User: Which surface of its target, a bacterial sporulation protein, does this 90-residue minibinder cover?

Target: MTEDGILVHNGYTNKAQVRNVEGQAHTVEVTISKADYPETGQHIQDAIASGKPSVVTIARDGSKTNRANSLRGIKTKPSLDRDEWPMAMFAEGGNGASVRHINPSDNRGAGSAIGNALSDYPNGTIVKVIITD

Starting binder: MSKVKEELIKEALESAKKLAKAGETLAAADAYELIKKLKKAKTKDEVFYLVNKFFENEFKYGPTGKYVAPFYKLFLKEYKKFLKEKAKKQ

This is the structural model for those sequences.
Amino acid sequence: MTEDGILVHNGYTNKAQVRNVEGQAHTVEVTISKADYPETGQHIQDAIASGKPSVVTIARDGSKTNRANSLRGIKTKPSLDRDEWPMAMFAEGGNGASVRHINPSDNRGAGSAIGNALSDYPNGTIVKVIITD
Amino acid sequence: MSKVKEELIKEALESAKKLAKAGETLAAADAYELIKKLKKAKTKDEVFYLVNKFFENEFKYGPTGKYVAPFYKLFLKEYKKFLKEKAKKQ
Repeated sequence: MTEDGILVHNGYTNKAQVRNVEGQAHTVEVTISKADYPETGQHIQDAIASGKPSVVTIARDGSKTNRANSLRGIKTKPSLDRDEWPMAMFAEGGNGASVRHINPSDNRGAGSAIGNALSDYPNGTIVKVIITD
Repeated sequence: MSKVKEELIKEALESAKKLAKAGETLAAADAYELIKKLKKAKTKDEVFYLVNKFFENEFKYGPTGKYVAPFYKLFLKEYKKFLKEKAKKQ
């Protein structure tokens, strides 16, 4: 399979780019740009800088539990969404995740882009998330 | 109020059906639960709070966006109108 096969998802309005990799602990890289998702991208960079992982494991069955745990005690703010890193769909999400109130369009756009880019990969897939300018 | 609530319930139901057919069972269940809550909601504030919270949760889990797009578009239109109405009363 060529790089064109890996990039076919980008032609369907998805701004997250996915790439299969070999020879690493992770097998997938997902890239989003702060030009497309400035608040989500910055939150992820800040969370990683503070010690949260950039390499995560898909574990969709735990998503509701992870979201409940990460958001426990964090109030909704008017006109903002509570963004999580690591995201609830990853095993490393949940209790202890970084939470930031960000613009809803940014949050929901980035979340949809990452989720769609990873939709063909099964639970247990190890993913590195990369943020570009 | 009841017209906006009924339109939102209609679109939420269409989204729930699409989600279930696509195998997005957790998101479909969330949409059906939202419908139950919307039927009990008595104010526009409550209706928009419930729908907004649903969308805060659901765009983070995968390819659900395309199945809820008409519902989200209706929500954004009506919520923007509602917020403008509230601002005028200040």

Advisor: It covers helical stretches around the target's Arg67 and Arg108, a strand carrying Asp81, Arg82 and Asp83, and a loop containing Met87. The binder meets this charged surface mainly with its third helix and the following loop. All structures and outcomes here are computed predictions, with no laboratory measurement behind them.

User: Is the Glu56Asp mutant a better binder than the starting design?

Advisor: No, it is predicted to be far poorer. From the third helix, the binder's Glu56 forms salt bridges with the target's Arg67 and Arg82 and a hydrogen bond to the Arg82 backbone. The mutant has no reliable placement. Aspartate keeps the charge but is one carbon shorter, so reach probably matters.

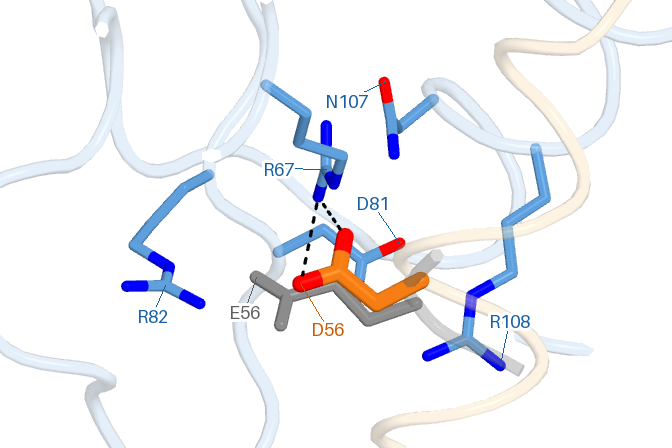
Glu56Asp near the target's Arg67, Asp81 and Arg82, with the old side chain gray, the new one orange and target residues blue. Only one of the repeated predictions is pictured each time, with dashes for its possible hydrogen bonds; the text counts only contacts that most of the models share.

User: Tell me whether Lys60Trp leaves binding better or worse.

Advisor: Worse, by prediction. The binder's Lys60, ending the third helix, pairs with the target's Asp83, hydrogen-bonds to Asn107 and lies against Met87. Tryptophan gives no dependable pose, perhaps because a bulky ring cannot take over those polar interactions.

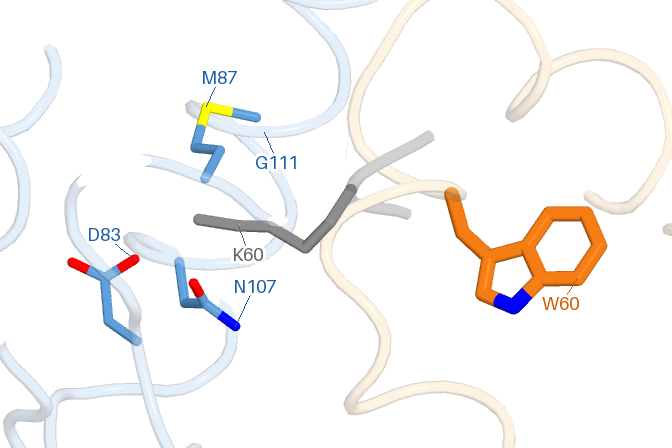
Lys60Trp, overlaid on the earlier design's pose, near the target's Asp83, Met87 and Asn107.

User: How would Tyr61Met change engagement with the target?

Advisor: It strengthens the modelled engagement. In the loop after the third helix, tyrosine rests against the target's Ser63 and Ala88. Methionine lies along Ser63, Lys64 and Arg67 and adds a backbone hydrogen bond to Ser63, so a flexible chain may fit this surface more closely. This mutant becomes the working design, the baseline for comparison.

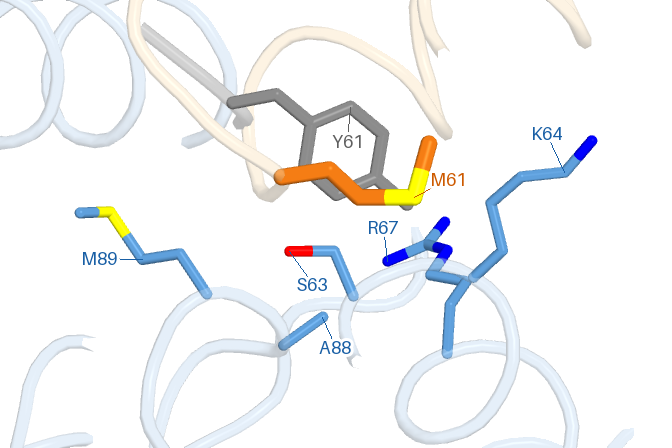
Tyr61Met beside the target's Ser63, Lys64, Arg67 and Ala88.

User: Does Glu24Tyr + Pro63Gly leave affinity intact?

Advisor: No, predicted affinity drops sharply. Both are loop positions in the binder: Glu24 has no lasting target contact, while Pro63 sits against the target's Ser119. The mutant finds no trustworthy pose, and this result cannot separate the two replacements.

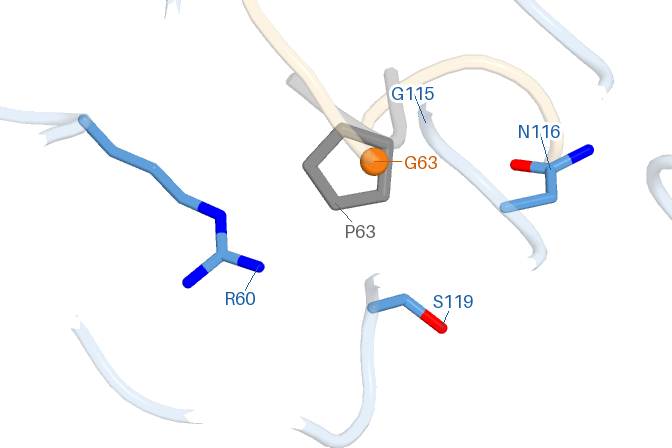
Pro63Gly near the target's Gly115, Asn116 and Ser119.

User: Say whether Lys60His + Leu76Thr hurts or helps.

Advisor: It hurts predicted binding. Histidine hydrogen-bonds to the target's Asp83 and Asn107 but lacks lysine's salt bridge and its contact with Met87. In the binder's fourth helix, Leu76 only grazes the target's Asp4, and threonine makes no stable contact. The lost salt bridge may matter, but neither replacement is isolated.

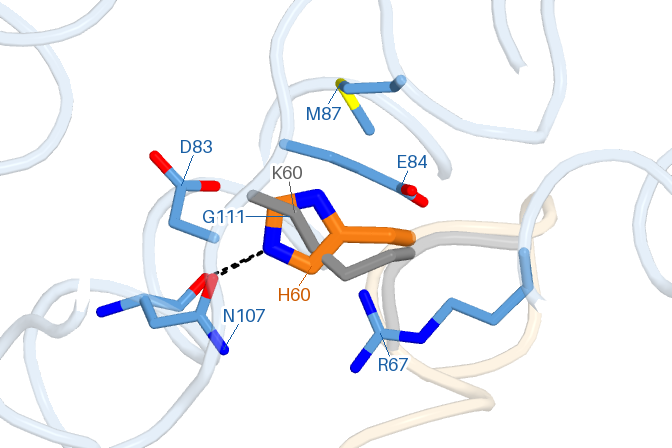
Lys60His near the target's Asp83, Met87 and Asn107.

User: Is Lys60Gln + Pro63Gly a better binder than the working design?

Advisor: Yes, far better in the prediction, and both replacements are carried forward. Glutamine also gives up the salt bridge, but hydrogen-bonds to the target's Asp83, Asn107 and Glu84 backbone and nestles against Arg67. Its own backbone now bonds to the target's Ala88 as well as Met89. Glycine trades proline's contact with the target's Ser119 for light touches around Gly111, Ser112 and Gly115.

A neutral amide plausibly suits these mixed charges, and glycine may let the loop settle, though neither earns the credit alone. Evidently Pro63Gly can be tolerated, which casts suspicion on Glu24Tyr, or that combination, in the earlier pair.

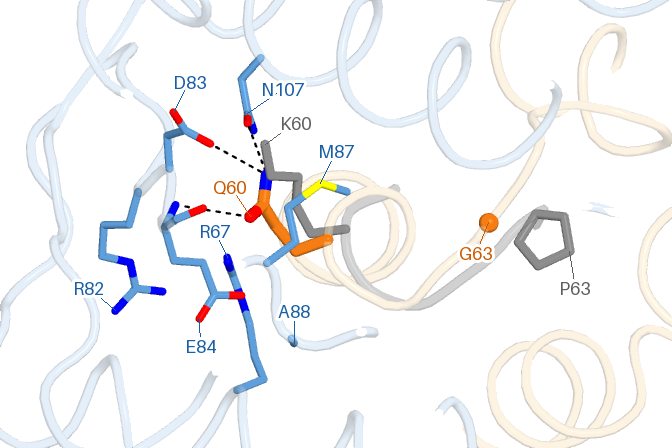
Lys60Gln + Pro63Gly with the target's Arg67, Asp83, Glu84, Ala88 and Asn107.

User: Does Gly62Asn leave binding better or worse?

Advisor: Much worse, as modelled. The binder's Gly62 brushes the target's Met89 and Gly115, whereas asparagine holds no contact, and the binder's Phe59 loses its packing against the target's Gly111. Such light contacts hardly explain the drop; the loop may need a backbone shape that glycine adopts most easily.

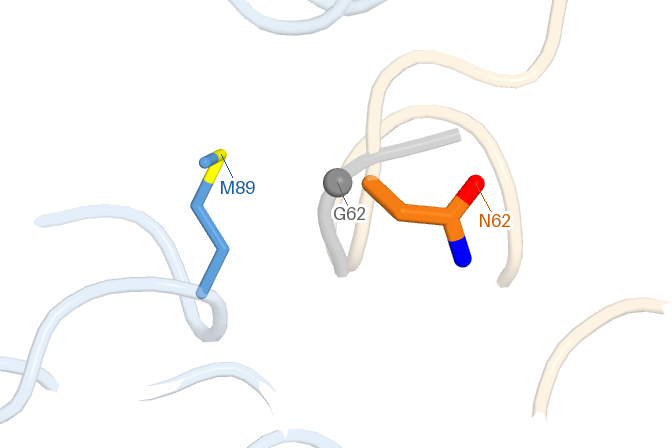
Gly62Asn beside the target's Met89.

User: What does Asn57Asp do to engagement?

Advisor: It strengthens predicted engagement and joins the working design. On the third helix, asparagine's hydrogen bond to the target's Arg67 becomes a salt bridge. Adding negative charge at nearly the same size seems to outweigh losses elsewhere, including the hydrogen bond from the binder's Gln60 to the target's Glu84 backbone.

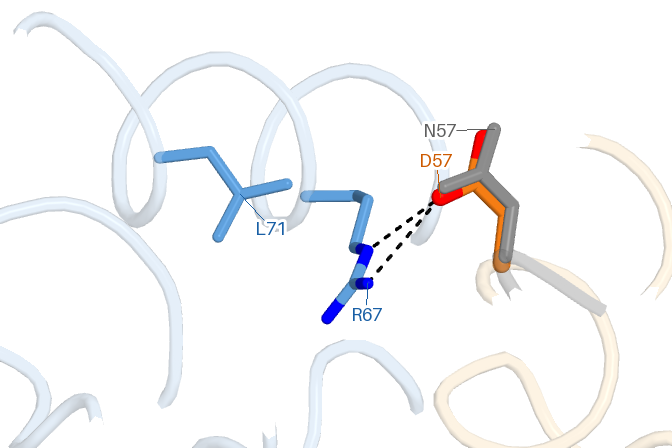
Asn57Asp near the target's Arg67 and Leu71.

User: Is affinity intact with Leu26Tyr?

Advisor: Yes, computed affinity is about the same. Leu26, in the binder's second helix, leans on the target's Arg60. Tyrosine keeps that contact and extends to Asp61 without evident benefit, so leucine stays.

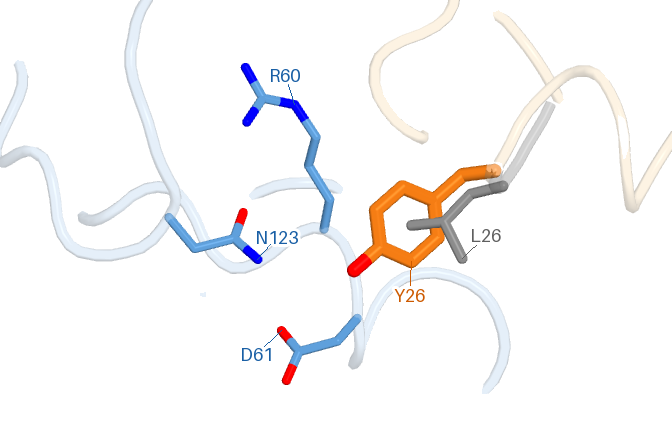
Leu26Tyr beside the target's Arg60 and Asp61.

User: Does Gly63Arg hurt or help?

Advisor: It is predicted to hurt. Glycine lies lightly near the target's Gly111, Ser112 and Gly115, while arginine merely skims its Ser63 and Ser112 and gains no salt bridge. The binder's Gln60 loses its backbone bond to the target's Ala88, and the binder's Glu33 its salt bridge to the target's Lys64. The long side chain may unsettle the loop.

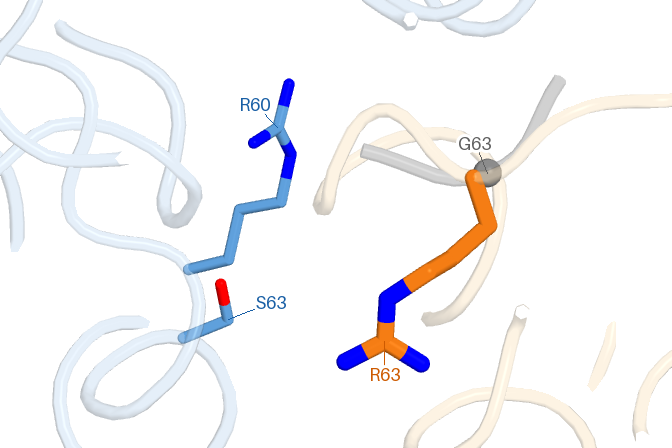
Gly63Arg near the target's Arg60 and Ser63.

User: Is Asp57Gln + Lys66Thr a better binder than the working design?

Advisor: No, it is expected to be far poorer. Glutamine still touches the target's Arg67, but the salt bridge is gone. In the binder's loop, Lys66 grazes the target's Leu7, His9, Asn116 and Ser119, and threonine retains only slight contact with Leu7 and Asn116. Losing the charge at binder position 57 is a plausible cause, though threonine could contribute.

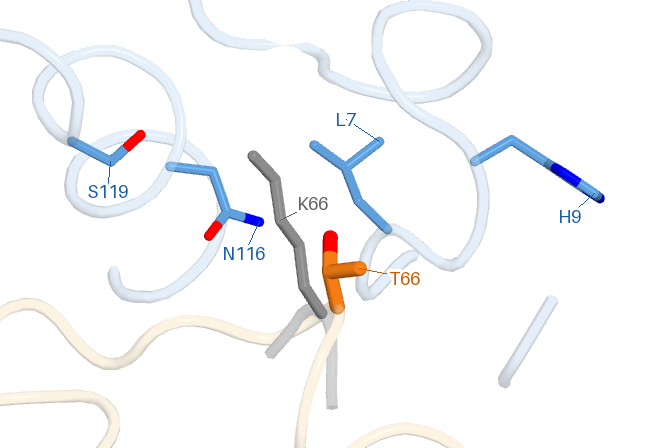
Lys66Thr near the target's Leu7, His9, Asn116 and Ser119.

User: Tell me whether Lys73Gln makes binding better or worse.

Advisor: Neither; predicted binding looks about equal, and lysine stays. This fourth-helix position exchanges a faint contact with the target's Glu3 for one with Thr2, which suggests it contributes little.

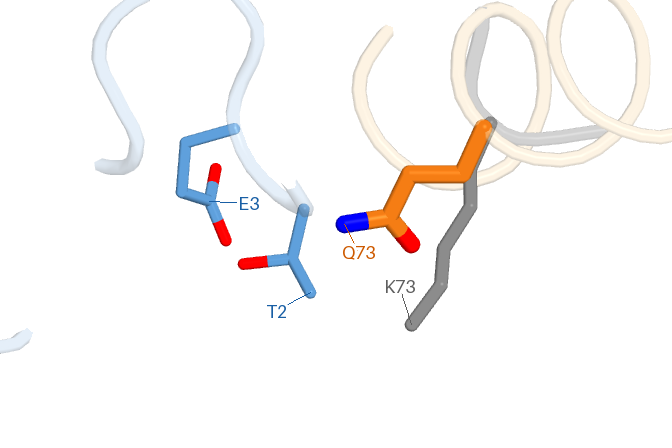
Lys73Gln beside the target's Thr2 and Glu3.

User: How would Asp30Asn change engagement?

Advisor: It leaves modelled engagement essentially unchanged, so aspartate stays. The salt bridge from the binder's second helix to the target's Lys64 fades to a passing touch. It seems dispensable, perhaps because the binder's Glu33 pairs with the same lysine.

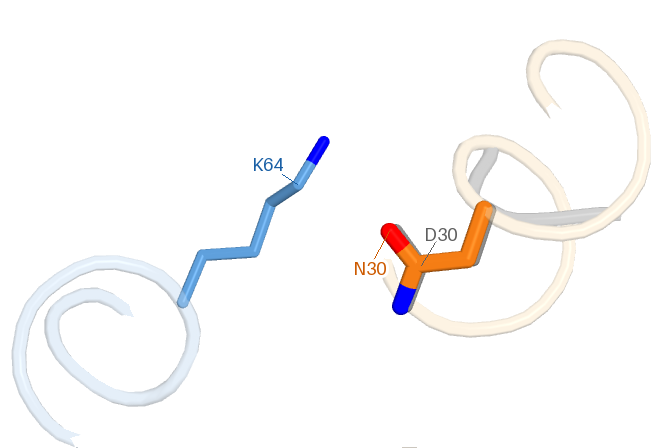
Asp30Asn beside the target's Lys64.

User: Does affinity survive Met61Phe + Phe75Leu intact?

Advisor: No, predicted affinity falls steeply. The new phenylalanine keeps methionine's contacts with the target's Ser63 and Lys64 and adds Arg67 and Ala88, but the binder's Leu26, Glu33 and Phe59 each lose a contact. At fourth-helix position 75, either side chain only skims the target's Arg108. A ring at binder position 61 may shift the fit, echoing tyrosine, but Phe75Leu could also disturb the binder's own packing.

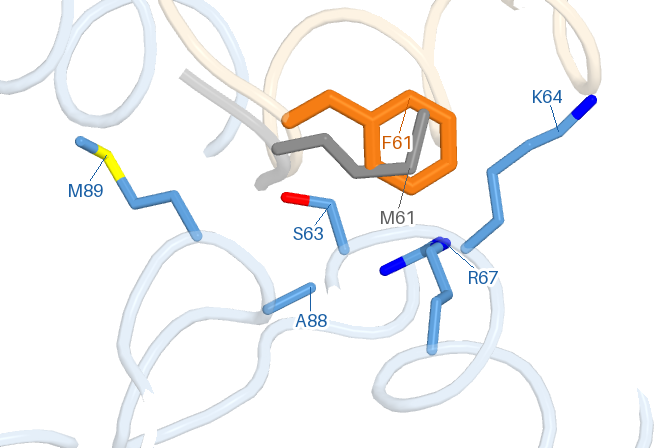
Met61Phe among the target's Ser63, Lys64, Arg67 and Ala88.

User: Say whether Glu56Leu hurts or helps.

Advisor: It hurts predicted binding badly, leaving no credible pose. Leucine cannot reproduce glutamate's salt bridges with the target's Arg67 and Arg82 or its hydrogen bond to the Arg82 backbone. Together with the aspartate result, this suggests that the position needs both charge and length.

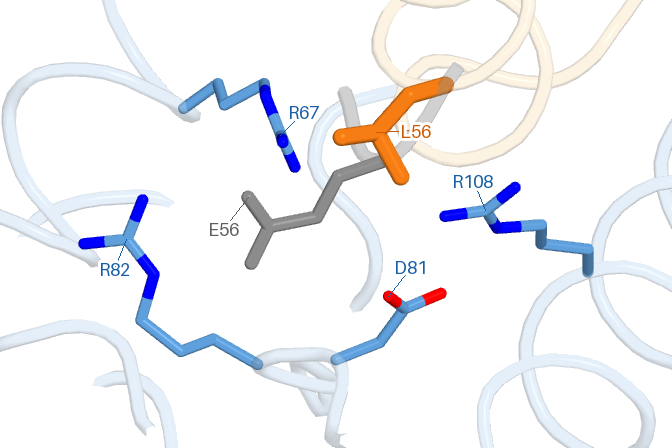
Glu56Leu near the target's Arg67, Asp81 and Arg82.

User: Is Asn52Glu + Asp57Tyr a better binder than the working design?

Advisor: No, it is computed to be far poorer. On the third helix, Asn52 hydrogen-bonds to the target's Arg108 and Asp57 pairs with its Arg67. With both replaced, the binder has no convincing placement. Tyrosine removes a charge and adds bulk, but glutamate's share of the damage is unknown.

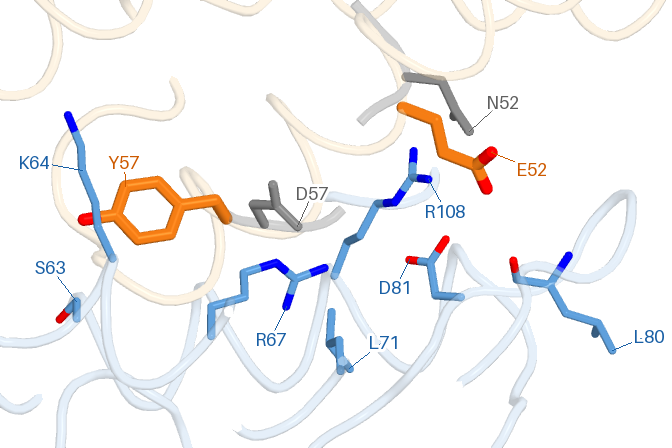
Asn52Glu + Asp57Tyr near the target's Arg67, Leu71, Asp81 and Arg108.

User: Does Gln60Arg leave binding better or worse?

Advisor: Far worse, by prediction. The new arginine keeps glutamine's hydrogen bonding to the target's Asn107, Ala88 and Met89 and even forms a salt bridge with Asp83. However, it brings positive charge close to the target's Arg67. Repulsion or crowding probably outweighs the added contacts.

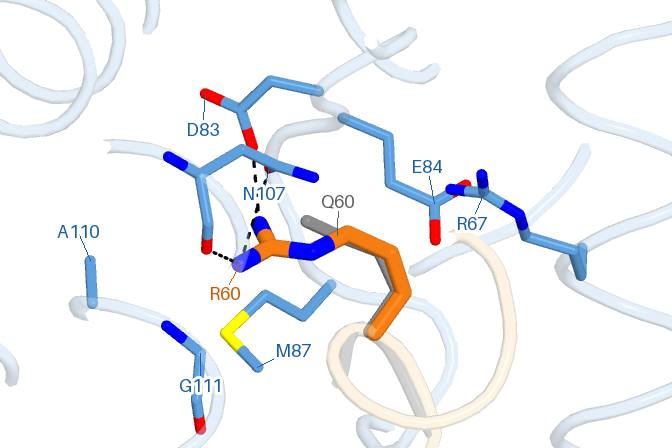
The binder's Gln60Arg among the target's Arg67, Asp83, Glu84 and Asn107.

User: How does Asp30Phe + Lys66Glu affect engagement?

Advisor: It greatly weakens predicted engagement, and no reliable pose emerges. The binder's Asp30 pairs with the target's Lys64, and its Lys66 lightly touches the target around Leu7 and Asn116. Since asparagine is tolerated at binder position 30, losing that salt bridge is unlikely to be the whole cause. The bulky ring, the charge reversal or both may be responsible.

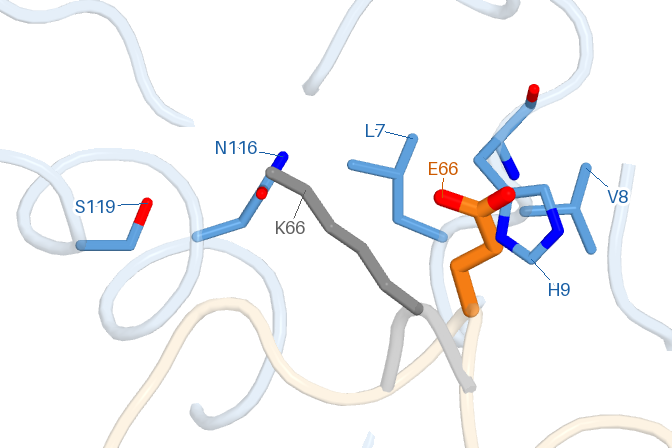
Lys66Glu, overlaid on the earlier design's pose, near the target's Leu7, His9, Asn116 and Ser119.

User: Does Leu26Glu leave affinity intact?

Advisor: No, predicted affinity drops. Leucine rests against the target's Arg60, whereas glutamate only brushes Arg60 and Asp61 and forms no salt bridge. Since tyrosine is tolerated, this spot seems to prefer nonpolar surface against the arginine to an opposite charge.

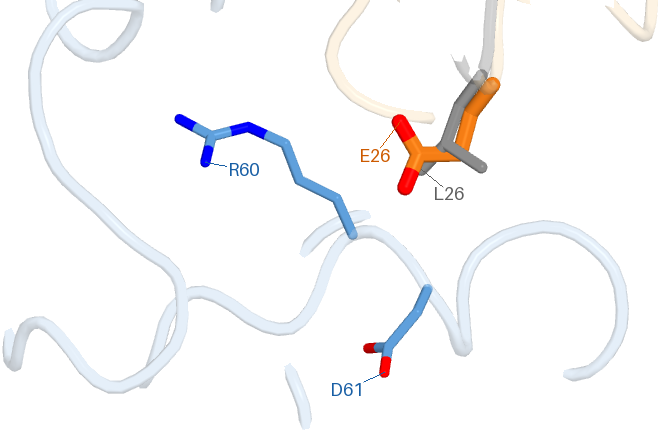
Leu26Glu beside the target's Arg60 and Asp61.

User: Which design is best overall, and what does this target want from a binder?

Advisor: The best carries Asn57Asp + Lys60Gln + Tyr61Met + Pro63Gly. It is predicted to bind far better than the starting design, with a confidently modelled interface.

Final binder: MSKVKEELIKEALESAKKLAKAGETLAAADAYELIKKLKKAKTKDEVFYLVNKFFEDEFQMGGTGKYVAPFYKLFLKEYKKFLKEKAKKQ

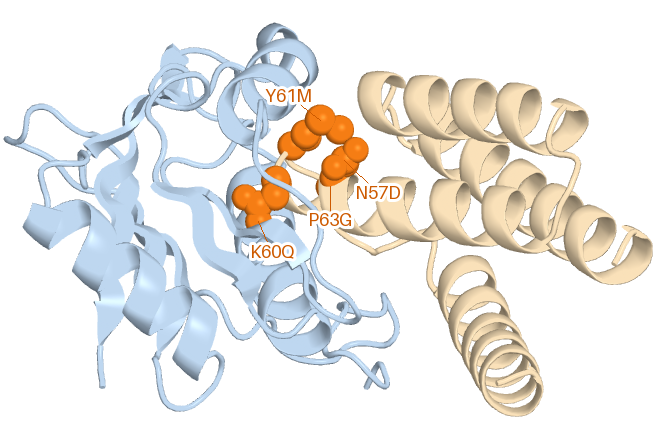
The final complex, with the target pale blue, the binder pale orange and side chains that differ from the start as orange spheres.

The predictions favor an interface built on the binder's third helix and following loop. They favor glutamate at binder position 56, long enough to bridge the target's Arg67 and Arg82, and aspartate at 57, also facing Arg67. At binder position 60, neutral glutamine suits the polar site around the target's Asp83 and Asn107. The loop does best with flexible methionine at 61 and glycines at 62 and 63, although the gain with Gln60 and Gly63 is known only as a pair.

Around this center, binder position 26 favors leucine or tyrosine against the target's Arg60. The binder's Asn52, Phe55, Phe59 and Tyr72 gather around the target's Arg108, though none is tested alone, while binder positions 30 and 73 tolerate a neutral amide.

The predictions argue against shortening or neutralizing the binder's Glu56, placing tryptophan or arginine at its position 60, asparagine at 62, arginine at 63, or glutamate at 26. They favor side chains matched in length and charge to their whole neighborhood, since an extra contact or salt bridge alone does not ensure stronger predicted binding.